Student: The target is a transcriptional regulator with this sequence: MEKSIARNISEARRIETWLHSQITEMGTTNVAKVAGVNKSTVSRWREKLVPNMSLLLAILLANREAGKGDMEA
The starting antibody Fv is: VH: EVQLVQSGAEVKKPGESLRISCKGSGYTFTSSTIEWVRQMPGKGLEWMGDIYPKYSVANYSPSFQGHVTISADKSISTAYLQWSSLKASDTAMYYCARFDPKSPNYKPYWGQGTLVTVSS VL: DIVMTQTPLSLPVTPGEPASISCKSSQSMKSLLGIKNDLTWYLQKPGQSPQLLIYWVSKRASGVPDRFSGSGSGTDFTLKISRVEAEDVGVYYCQNFLNGIITFGQGTKLEIK

Co-folded model of the target and the binder:
């Protein structure tokens, strides 16, 4: 359990890095246009939403892998 | 400017305890992990583990689990690597590193290294 | 546990000639949400901290000359230097990040012969 939490937190940082890279590659202006929000909203997403979503994704993906077999301790 | 500044070189004897430090500046310390990497003399890089300071949760390589302690003090933006009882085989260069999750080129920031020498 | 195997471990090269370094992982590096393999290349020059060359398999880090290129997928990855220069001397490492664990290859020492 403690190892799984630590692994998930570290994996979340990898997912976070990828999400930031995708936002940068598309461009914050273009993301804002498609989402119908201001650029400042996209910047706030990078500070709060992206880190939190990355952790949630890491947890959910780890749970899916455990459902396929034993979860690594 | 992001900087990771490590504590100075150490000369120790087997059985002694040691804690070395890595102080981060120029970024929000709690926003990313600090990685610890060992390099034994003439050998390659080995990942030891990391810590996410926001939650004070350490994540260890299986090879180092139970042999070292990784911790952080977020009030002074500092991560630590600690041994309770050094061995001669702990003689190595130790690096801390921080990967910027928001960098478009995934730019790492490395400390300058801390040389630890353990000899009788 | 993932093992990253580099070949060759020693690479003497004549200046101006190409060089190629292989990195093989013991497990397929998964694509997550359309993410490319998280395979990184570093150069460690003598007496220095490692410096980033290539990230996400093939993307060059800022300031890295275009004579460096990375490629590969699945378990097999390659770093190529189209024309080796004297400042390219050092030890090259591949690095994988998977399931919260970082793994380095053994290193490839590039030397001028």
């Amino acid at each position: 359990m403690e190892k799984s939490i630590a692994r998930n937190i570290s994996e979340a940082r990898r997912i976070e890095t990828w999400l930031h890279s995708q936002i940068t590659e598309m461009g914050t202006t273009n993301v804002a246009k498609v989402a119908g929000v201001n650029k400042s909203t996209v910047s706030r997403w990078r500070e709060k939403l992206v880190p939190n979503m990355s952790l949630l994704l890491a947890i959910l993906l780890a749970n899916r892998e455990a459902g396929k077999g034993d979860m690594e301790a | 400017e992001v900087q990771l500044v490590q504590s100075g070189a150490e000369v120790k004897k087997p059985g002694e305890s040691l804690r070395i430090s890595c102080k981060g500046s120029g970024y929000t310390f709690t926003s990313s992990t600090i990685e610890w990497v060992r390099q034994m003399p003439g050998k390659g890089l080995e990942w030891m583990g990391d810590i996410y300071p926001k939650y004070s949760v350490a994540n260890y390589s299986p090879s180092f689990q139970g042999h070292v302690t990784i911790s952080a003090d977020k009030s002074i933006s500092t991560a630590y690597l600690q041994w309770s009882s050094l061995k001669a085989s702990d003689t190595a260069m130790y690096y801390c590193a921080r990967f910027d999750p928001k960098s478009p080129n995934y730019k790492p920031y490395w400390g300058q290294g801390t040389l630890v020498t353990v000899s009788s | 546990d993932i093992v990253m195997t580099q070949t060759p471990l020693s690479l003497p090269v004549t200046p101006g000639e190409p060089a190629s370094i292989s990195c093989k992982s013991s497990q397929s590096m998964k694509s997550l949400l359309g993410i490319k393999n998280d395979l990184t290349w570093y150069l460690q020059k003598p007496g220095q901290s490692p410096q980033l060359l290539i990230y996400w398999v093939s993307k060059r880090a800022s300031g890295v000359p275009d004579r460096f290129s990375g490629s590969g997928s699945g378990t097999d990855f390659t770093l190529k230097i189209s024309r080796v220069e004297a400042e390219d001397v050092g030890v090259y490492y591949c690095q994988n990040f998977l399931n919260g664990i970082i793994t380095f290859g053994q290193g490839t020492k590039l030397e001028i012969k």
Where do they meet?

Tutor: Mainly along the target's helical stretch from Ala6 to Glu25, which presents Arg7, Arg13 and Arg14 alongside nonpolar Ile9 and Trp18. Antibody residues are marked HC (heavy chain) or LC (light chain), numbered sequentially along each; unmarked residues are the target's. All structures and outcomes here are computed, so they are plausible but untested.

Student: What does HC Y55F + LC D38N do? HC Tyr55 rests against Ile9, and LC Asp38 forms a salt bridge with Arg14.

Tutor: The modelled interaction holds level, so the starting design stays. HC Phe55 still meets Ile9, while LC Asn38 has no lasting contact. Both the hydroxyl and the salt bridge seem dispensable here.

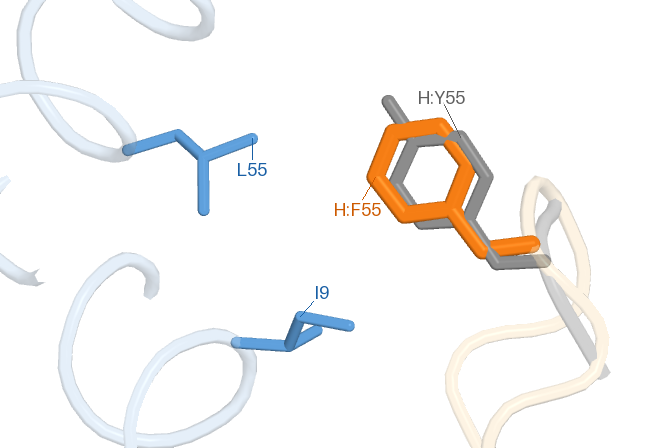
HC Y55F near Ile9 and Leu55, with the old side chain gray, the new one orange and target residues blue. These views use one predicted model apiece and draw its polar contacts as dashes; the discussion ignores those that don't recur across predictions.

Student: And HC T33S + HC P104A + LC L33E? The old residues touch Arg13, Thr24 and Leu57, respectively.

Tutor: No real change is predicted, and none is kept. The smaller HC side chains retain their partners. LC Glu33 loses Leu57, suggesting that this contact contributes little.

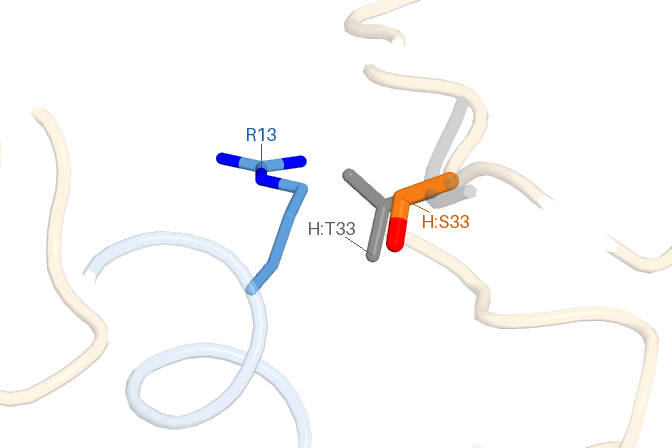
HC T33S beside Arg13.

Student: How about HC T33D + HC K102R + LC K36Y? HC Thr33 touches Arg13, HC Lys102 meets His20 and pairs with Glu47, and LC Lys36 grazes Arg14.

Tutor: A predicted gain makes this the best design so far. HC Asp33 puts negative charge by Arg13, and LC Tyr36 lies against Trp18. HC Arg102 keeps His20 but loses the salt bridge and nears the positive Arg46. The aspartate and the aromatic contact plausibly help, though their effects cannot be separated.

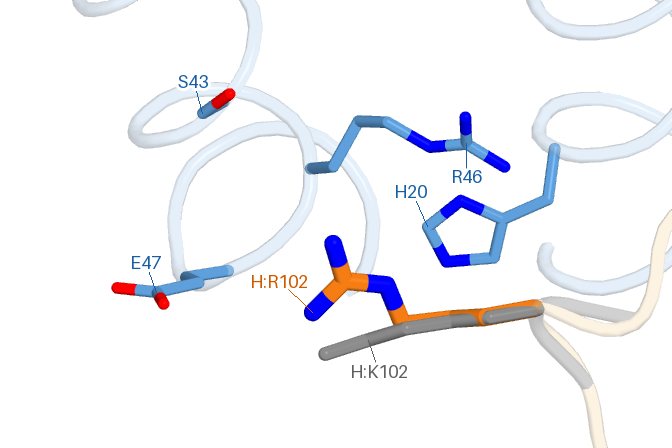
HC K102R among His20, Ser43, Arg46 and Glu47.

Student: What about HC Y55G + LC G100T on top of that? HC Tyr55 covers Ile9 and Leu55, and the LC Gly100 backbone hydrogen-bonds to Glu11.

Tutor: The modelled interaction gets much weaker, with no reliable placement of the antibody, so both are dropped. Glycine removes a nonpolar contact surface, while threonine may crowd the loop at Glu11. Either could be responsible.

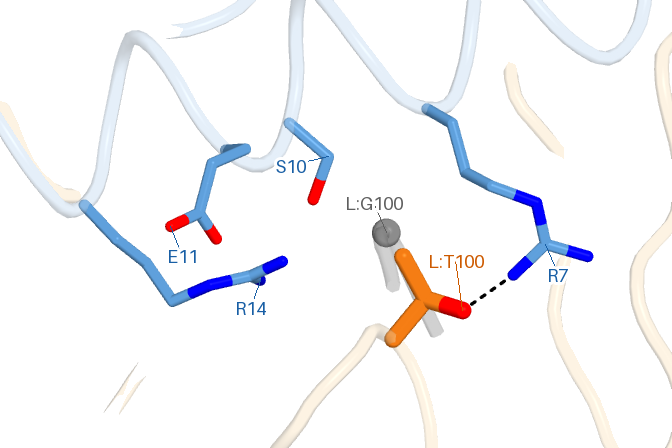
LC G100T with Arg7, Ser10, Glu11 and Arg14.

Student: Take HC Y52L + HC N59Y. HC Tyr52 lies against Ile9 and Arg13; HC Asn59 touches Ala6 and hydrogen-bonds to Arg7 and Ser10.

Tutor: That pair is discarded after a large predicted loss, and its binding position is uncertain. Leucine lacks the broad ring, and tyrosine may be too bulky to replace asparagine's close hydrogen bonds.

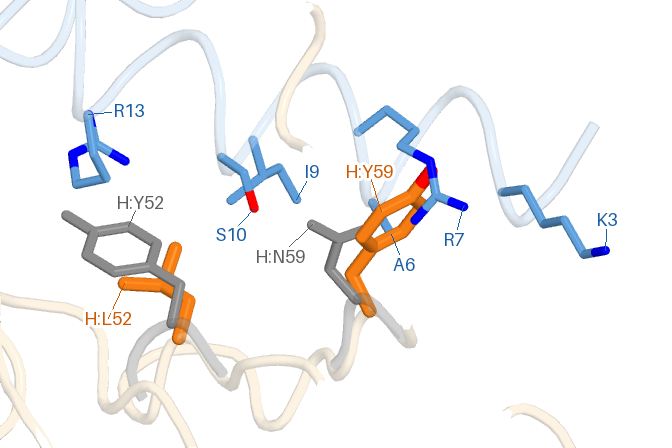
HC Y52L + HC N59Y overlaid on the earlier complex, near Arg7, Ile9, Ser10 and Arg13.

Student: What happens with HC A58G + LC F97N + LC N99D? HC Ala58 brushes Ala6, LC Phe97 spans Ser10, Glu11 and Arg14, and the LC Asn99 backbone bonds to Glu11.

Tutor: The modelled interaction gets weaker, so the mutant is set aside. LC Asn97 hydrogen-bonds to Arg14 and LC Asp99 pairs with Lys3, but the ring's wider coverage goes, as do hydrogen bonds from HC Asp50 to Ser10 and HC Asn59 to Arg7. The new polar contacts apparently fail to compensate.

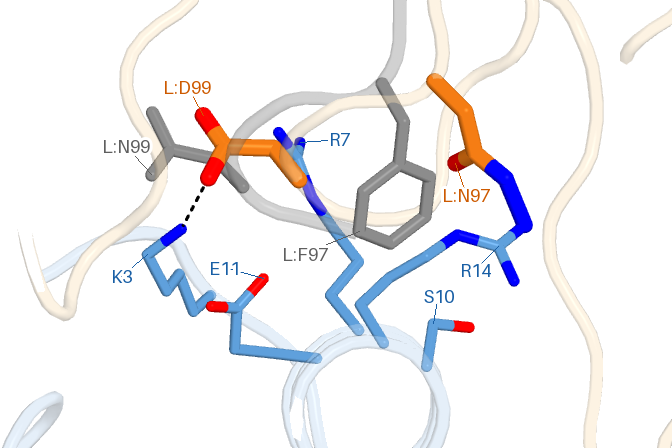
LC F97N + LC N99D with Lys3, Arg7, Ser10, Glu11 and Arg14.

Student: And HC Y106R + LC L32K? HC Tyr106 hydrogen-bonds to Arg14 and touches Thr17, while LC Leu32 contacts Glu11, Ala58 and Leu61.

Tutor: The modelled interaction gets stronger, and both carry forward. LC Lys32 forms a salt bridge with Glu65. HC Arg106 keeps Thr17 but sits near the like-charged Arg14. The new bridge may outweigh that repulsion, though neither substitution is tried alone.

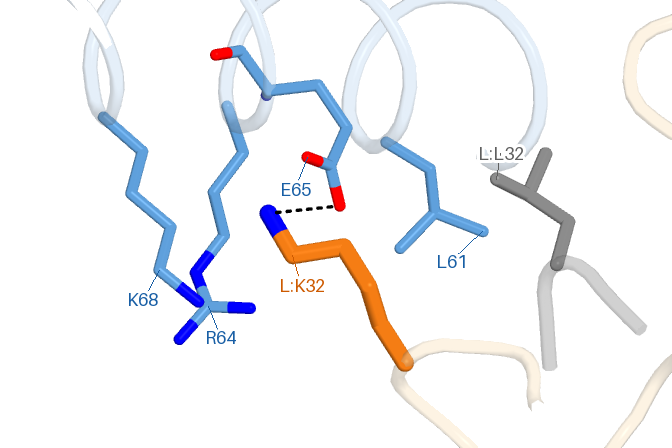
LC L32K near Leu61, Arg64, Glu65 and Lys68, with the previous antibody overlaid on the new complex.

Student: What of LC D38K + LC G100D + LC I101P? LC Asp38 pairs with Arg14, the LC Gly100 backbone bonds to Glu11, and LC Ile101 touches Arg7.

Tutor: A large predicted loss rules them out, and no dependable complex emerges. Lysine could repel Arg14, aspartate could repel Glu11, and proline may distort the loop. Neutral asparagine was tolerated at LC 38, so losing that bridge alone is an unlikely explanation.

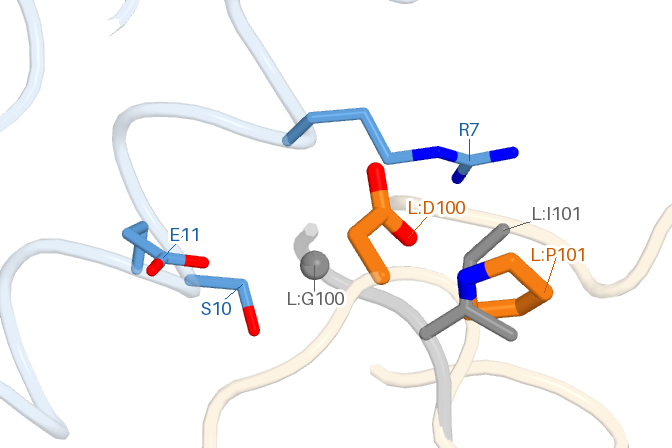
LC G100D + LC I101P overlaid on the earlier complex, beside Arg7, Ser10 and Glu11.

Student: How does LC Y36D + LC I102V fare? At this stage both old residues only skim Arg14, and LC Tyr36 also skims Ile15.

Tutor: It brings a predicted loss and is not kept. LC Val102 remains marginal, and LC Asp36 finds no stable partner. The ring may matter more than its light contact suggests.

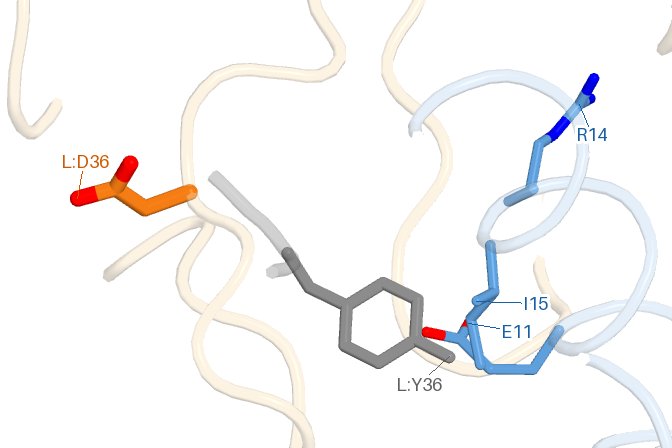
LC Y36D near Glu11, Arg14 and Ile15.

Student: And LC K59R + LC L98Q? LC Lys59 now only just reaches Glu25, and LC Leu98 has no consistent contact.

Tutor: With a predicted gain, this becomes the best design so far. LC Arg59 forms a salt bridge with Glu25, LC Gln98 brushes Glu11, and LC Leu33 shifts from Leu61 to Trp18. Arginine's reach may secure the bridge, but the credit belongs to the pair.

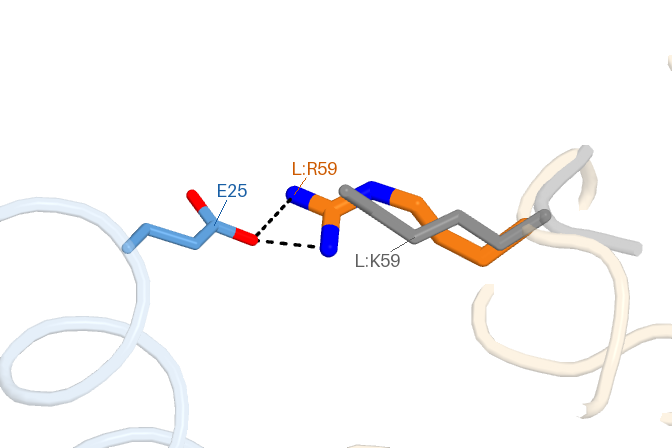
LC K59R facing Glu25.

Student: What about HC P101I + LC Y36L? HC Pro101 sits against Glu16 and Thr17, with a backbone hydrogen bond to the latter, and LC Tyr36 lies on Trp18.

Tutor: The modelled interaction weakens sharply, leaving no trustworthy arrangement, and neither stays. Both replacements are nonpolar, so the loss may concern shape: proline's constraint on the loop or tyrosine's flat face.

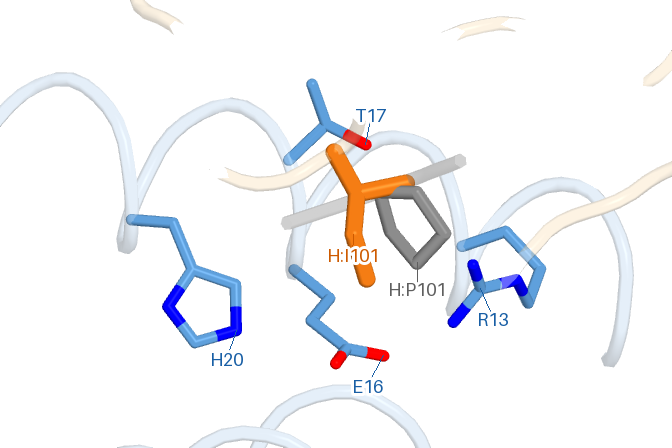
HC P101I with Arg13, Glu16, Thr17 and His20.

Student: Consider HC Y55R + HC F99Y. HC Tyr55 contacts Ile9, and HC Phe99 contacts Arg13 and Arg14.

Tutor: The prediction is about the same, so the best design so far stands. HC Arg55 still meets Ile9, perhaps through its long carbon stem. HC Tyr99 adds a hydrogen bond to Thr17, and salt bridges to Arg13 and Arg14 appear elsewhere. The contacts do not explain why no gain follows.

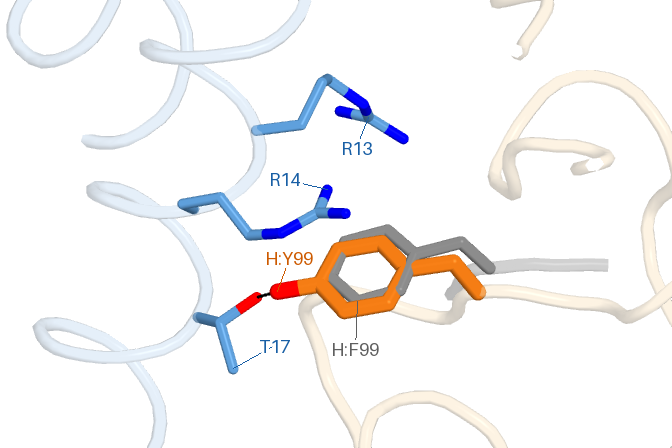
HC F99Y among Arg13, Arg14 and Thr17.

Student: And HC P101A + LC F97I? HC Pro101 still meets Glu16 and Thr17, and LC Phe97 covers Ser10, Glu11 and Arg14.

Tutor: The predicted loss is large, and both are rejected. HC Ala101 keeps its neighbors but loses the hydrogen bond to Thr17. LC Ile97 holds only Arg14. Each position has now changed in different losing mutants, hinting that both rings matter without isolating either.

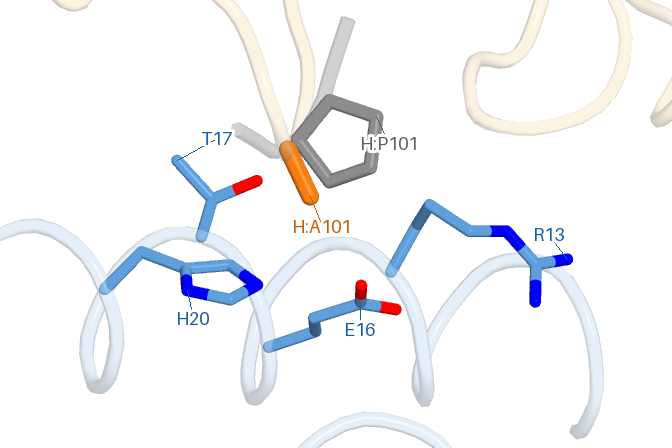
HC P101A beside Arg13, Glu16, Thr17 and His20.

Student: What does HC P53L + HC K54A + LC N37K do? None of the old residues makes sustained contact with the target.

Tutor: The modelled interaction gets stronger, and all are adopted. Of the new residues, only HC Ala54 even grazes the target, at Arg13. Nearby, HC Asp33 gains a salt bridge and the HC Ser31 backbone a hydrogen bond to Arg13, while HC Tyr52 replaces HC Asp50 in bonding to Ser10. Removing lysine's charge or reshaping the loop may help, but those Arg13 bonds have also appeared without a gain.

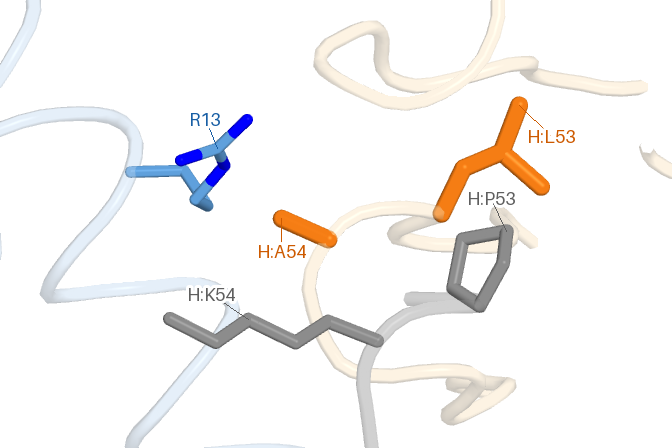
HC P53L + HC K54A near Arg13.

Student: How about HC D33I + LC Y36R? HC Asp33 pairs with Arg13, while LC Tyr36 rests on Trp18 and hydrogen-bonds to the Arg14 backbone.

Tutor: The modelled interaction becomes far weaker, with no convincing fit, so neither is retained. Isoleucine cannot balance Arg13's charge, and arginine swaps the ring for positive charge near Arg14.

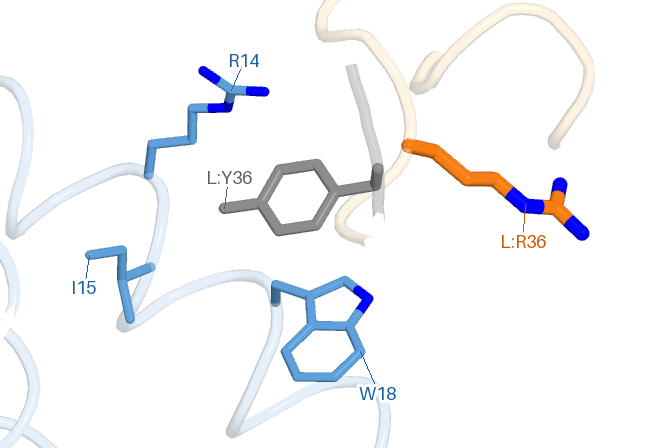
LC Y36R with Arg14, Ile15 and Trp18.

Student: Which design comes out best overall?

Tutor: The one carrying HC T33D + HC P53L + HC K54A + HC K102R + HC Y106R + LC L32K + LC K36Y + LC N37K + LC K59R + LC L98Q. It is predicted to bind far better than the start, in a well-defined arrangement where LC Lys32 now pairs with Glu11 and LC Lys30 with Glu65.
Its sequence is: VH: EVQLVQSGAEVKKPGESLRISCKGSGYTFTSSDIEWVRQMPGKGLEWMGDIYLAYSVANYSPSFQGHVTISADKSISTAYLQWSSLKASDTAMYYCARFDPRSPNRKPYWGQGTLVTVSS VL: DIVMTQTPLSLPVTPGEPASISCKSSQSMKSKLGIYKDLTWYLQKPGQSPQLLIYWVSRRASGVPDRFSGSGSGTDFTLKISRVEAEDVGVYYCQNFQNGIITFGQGTKLEIK

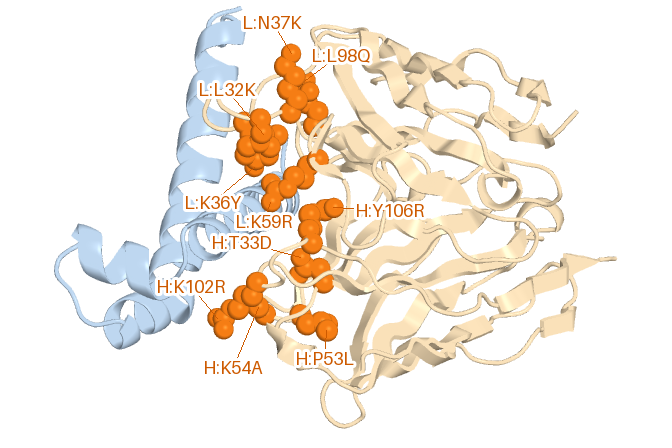
The whole final complex, with the target pale blue, the antibody pale orange and the changed side chains as orange spheres.

Student: So what does this target want from a binder?

Tutor: The predictions favor aspartate at HC 33 for Arg13, and positive residues at LC 32 and LC 59 for the target's glutamates. They favor aromatic rings at LC 36 against Trp18, LC 97 across Ser10 to Arg14, and HC 52 against Ile9 and Arg13. HC 55 seems to need a long or bulky side chain for Ile9. HC Pro101, HC Asn59 and LC Gly100 look worth preserving for loop shape and close fit.

They disfavor removing those rings, enlarging LC 100, and putting isoleucine at HC 33 or lysine at LC 38. Since substitutions always come in groups, each preference remains an inference.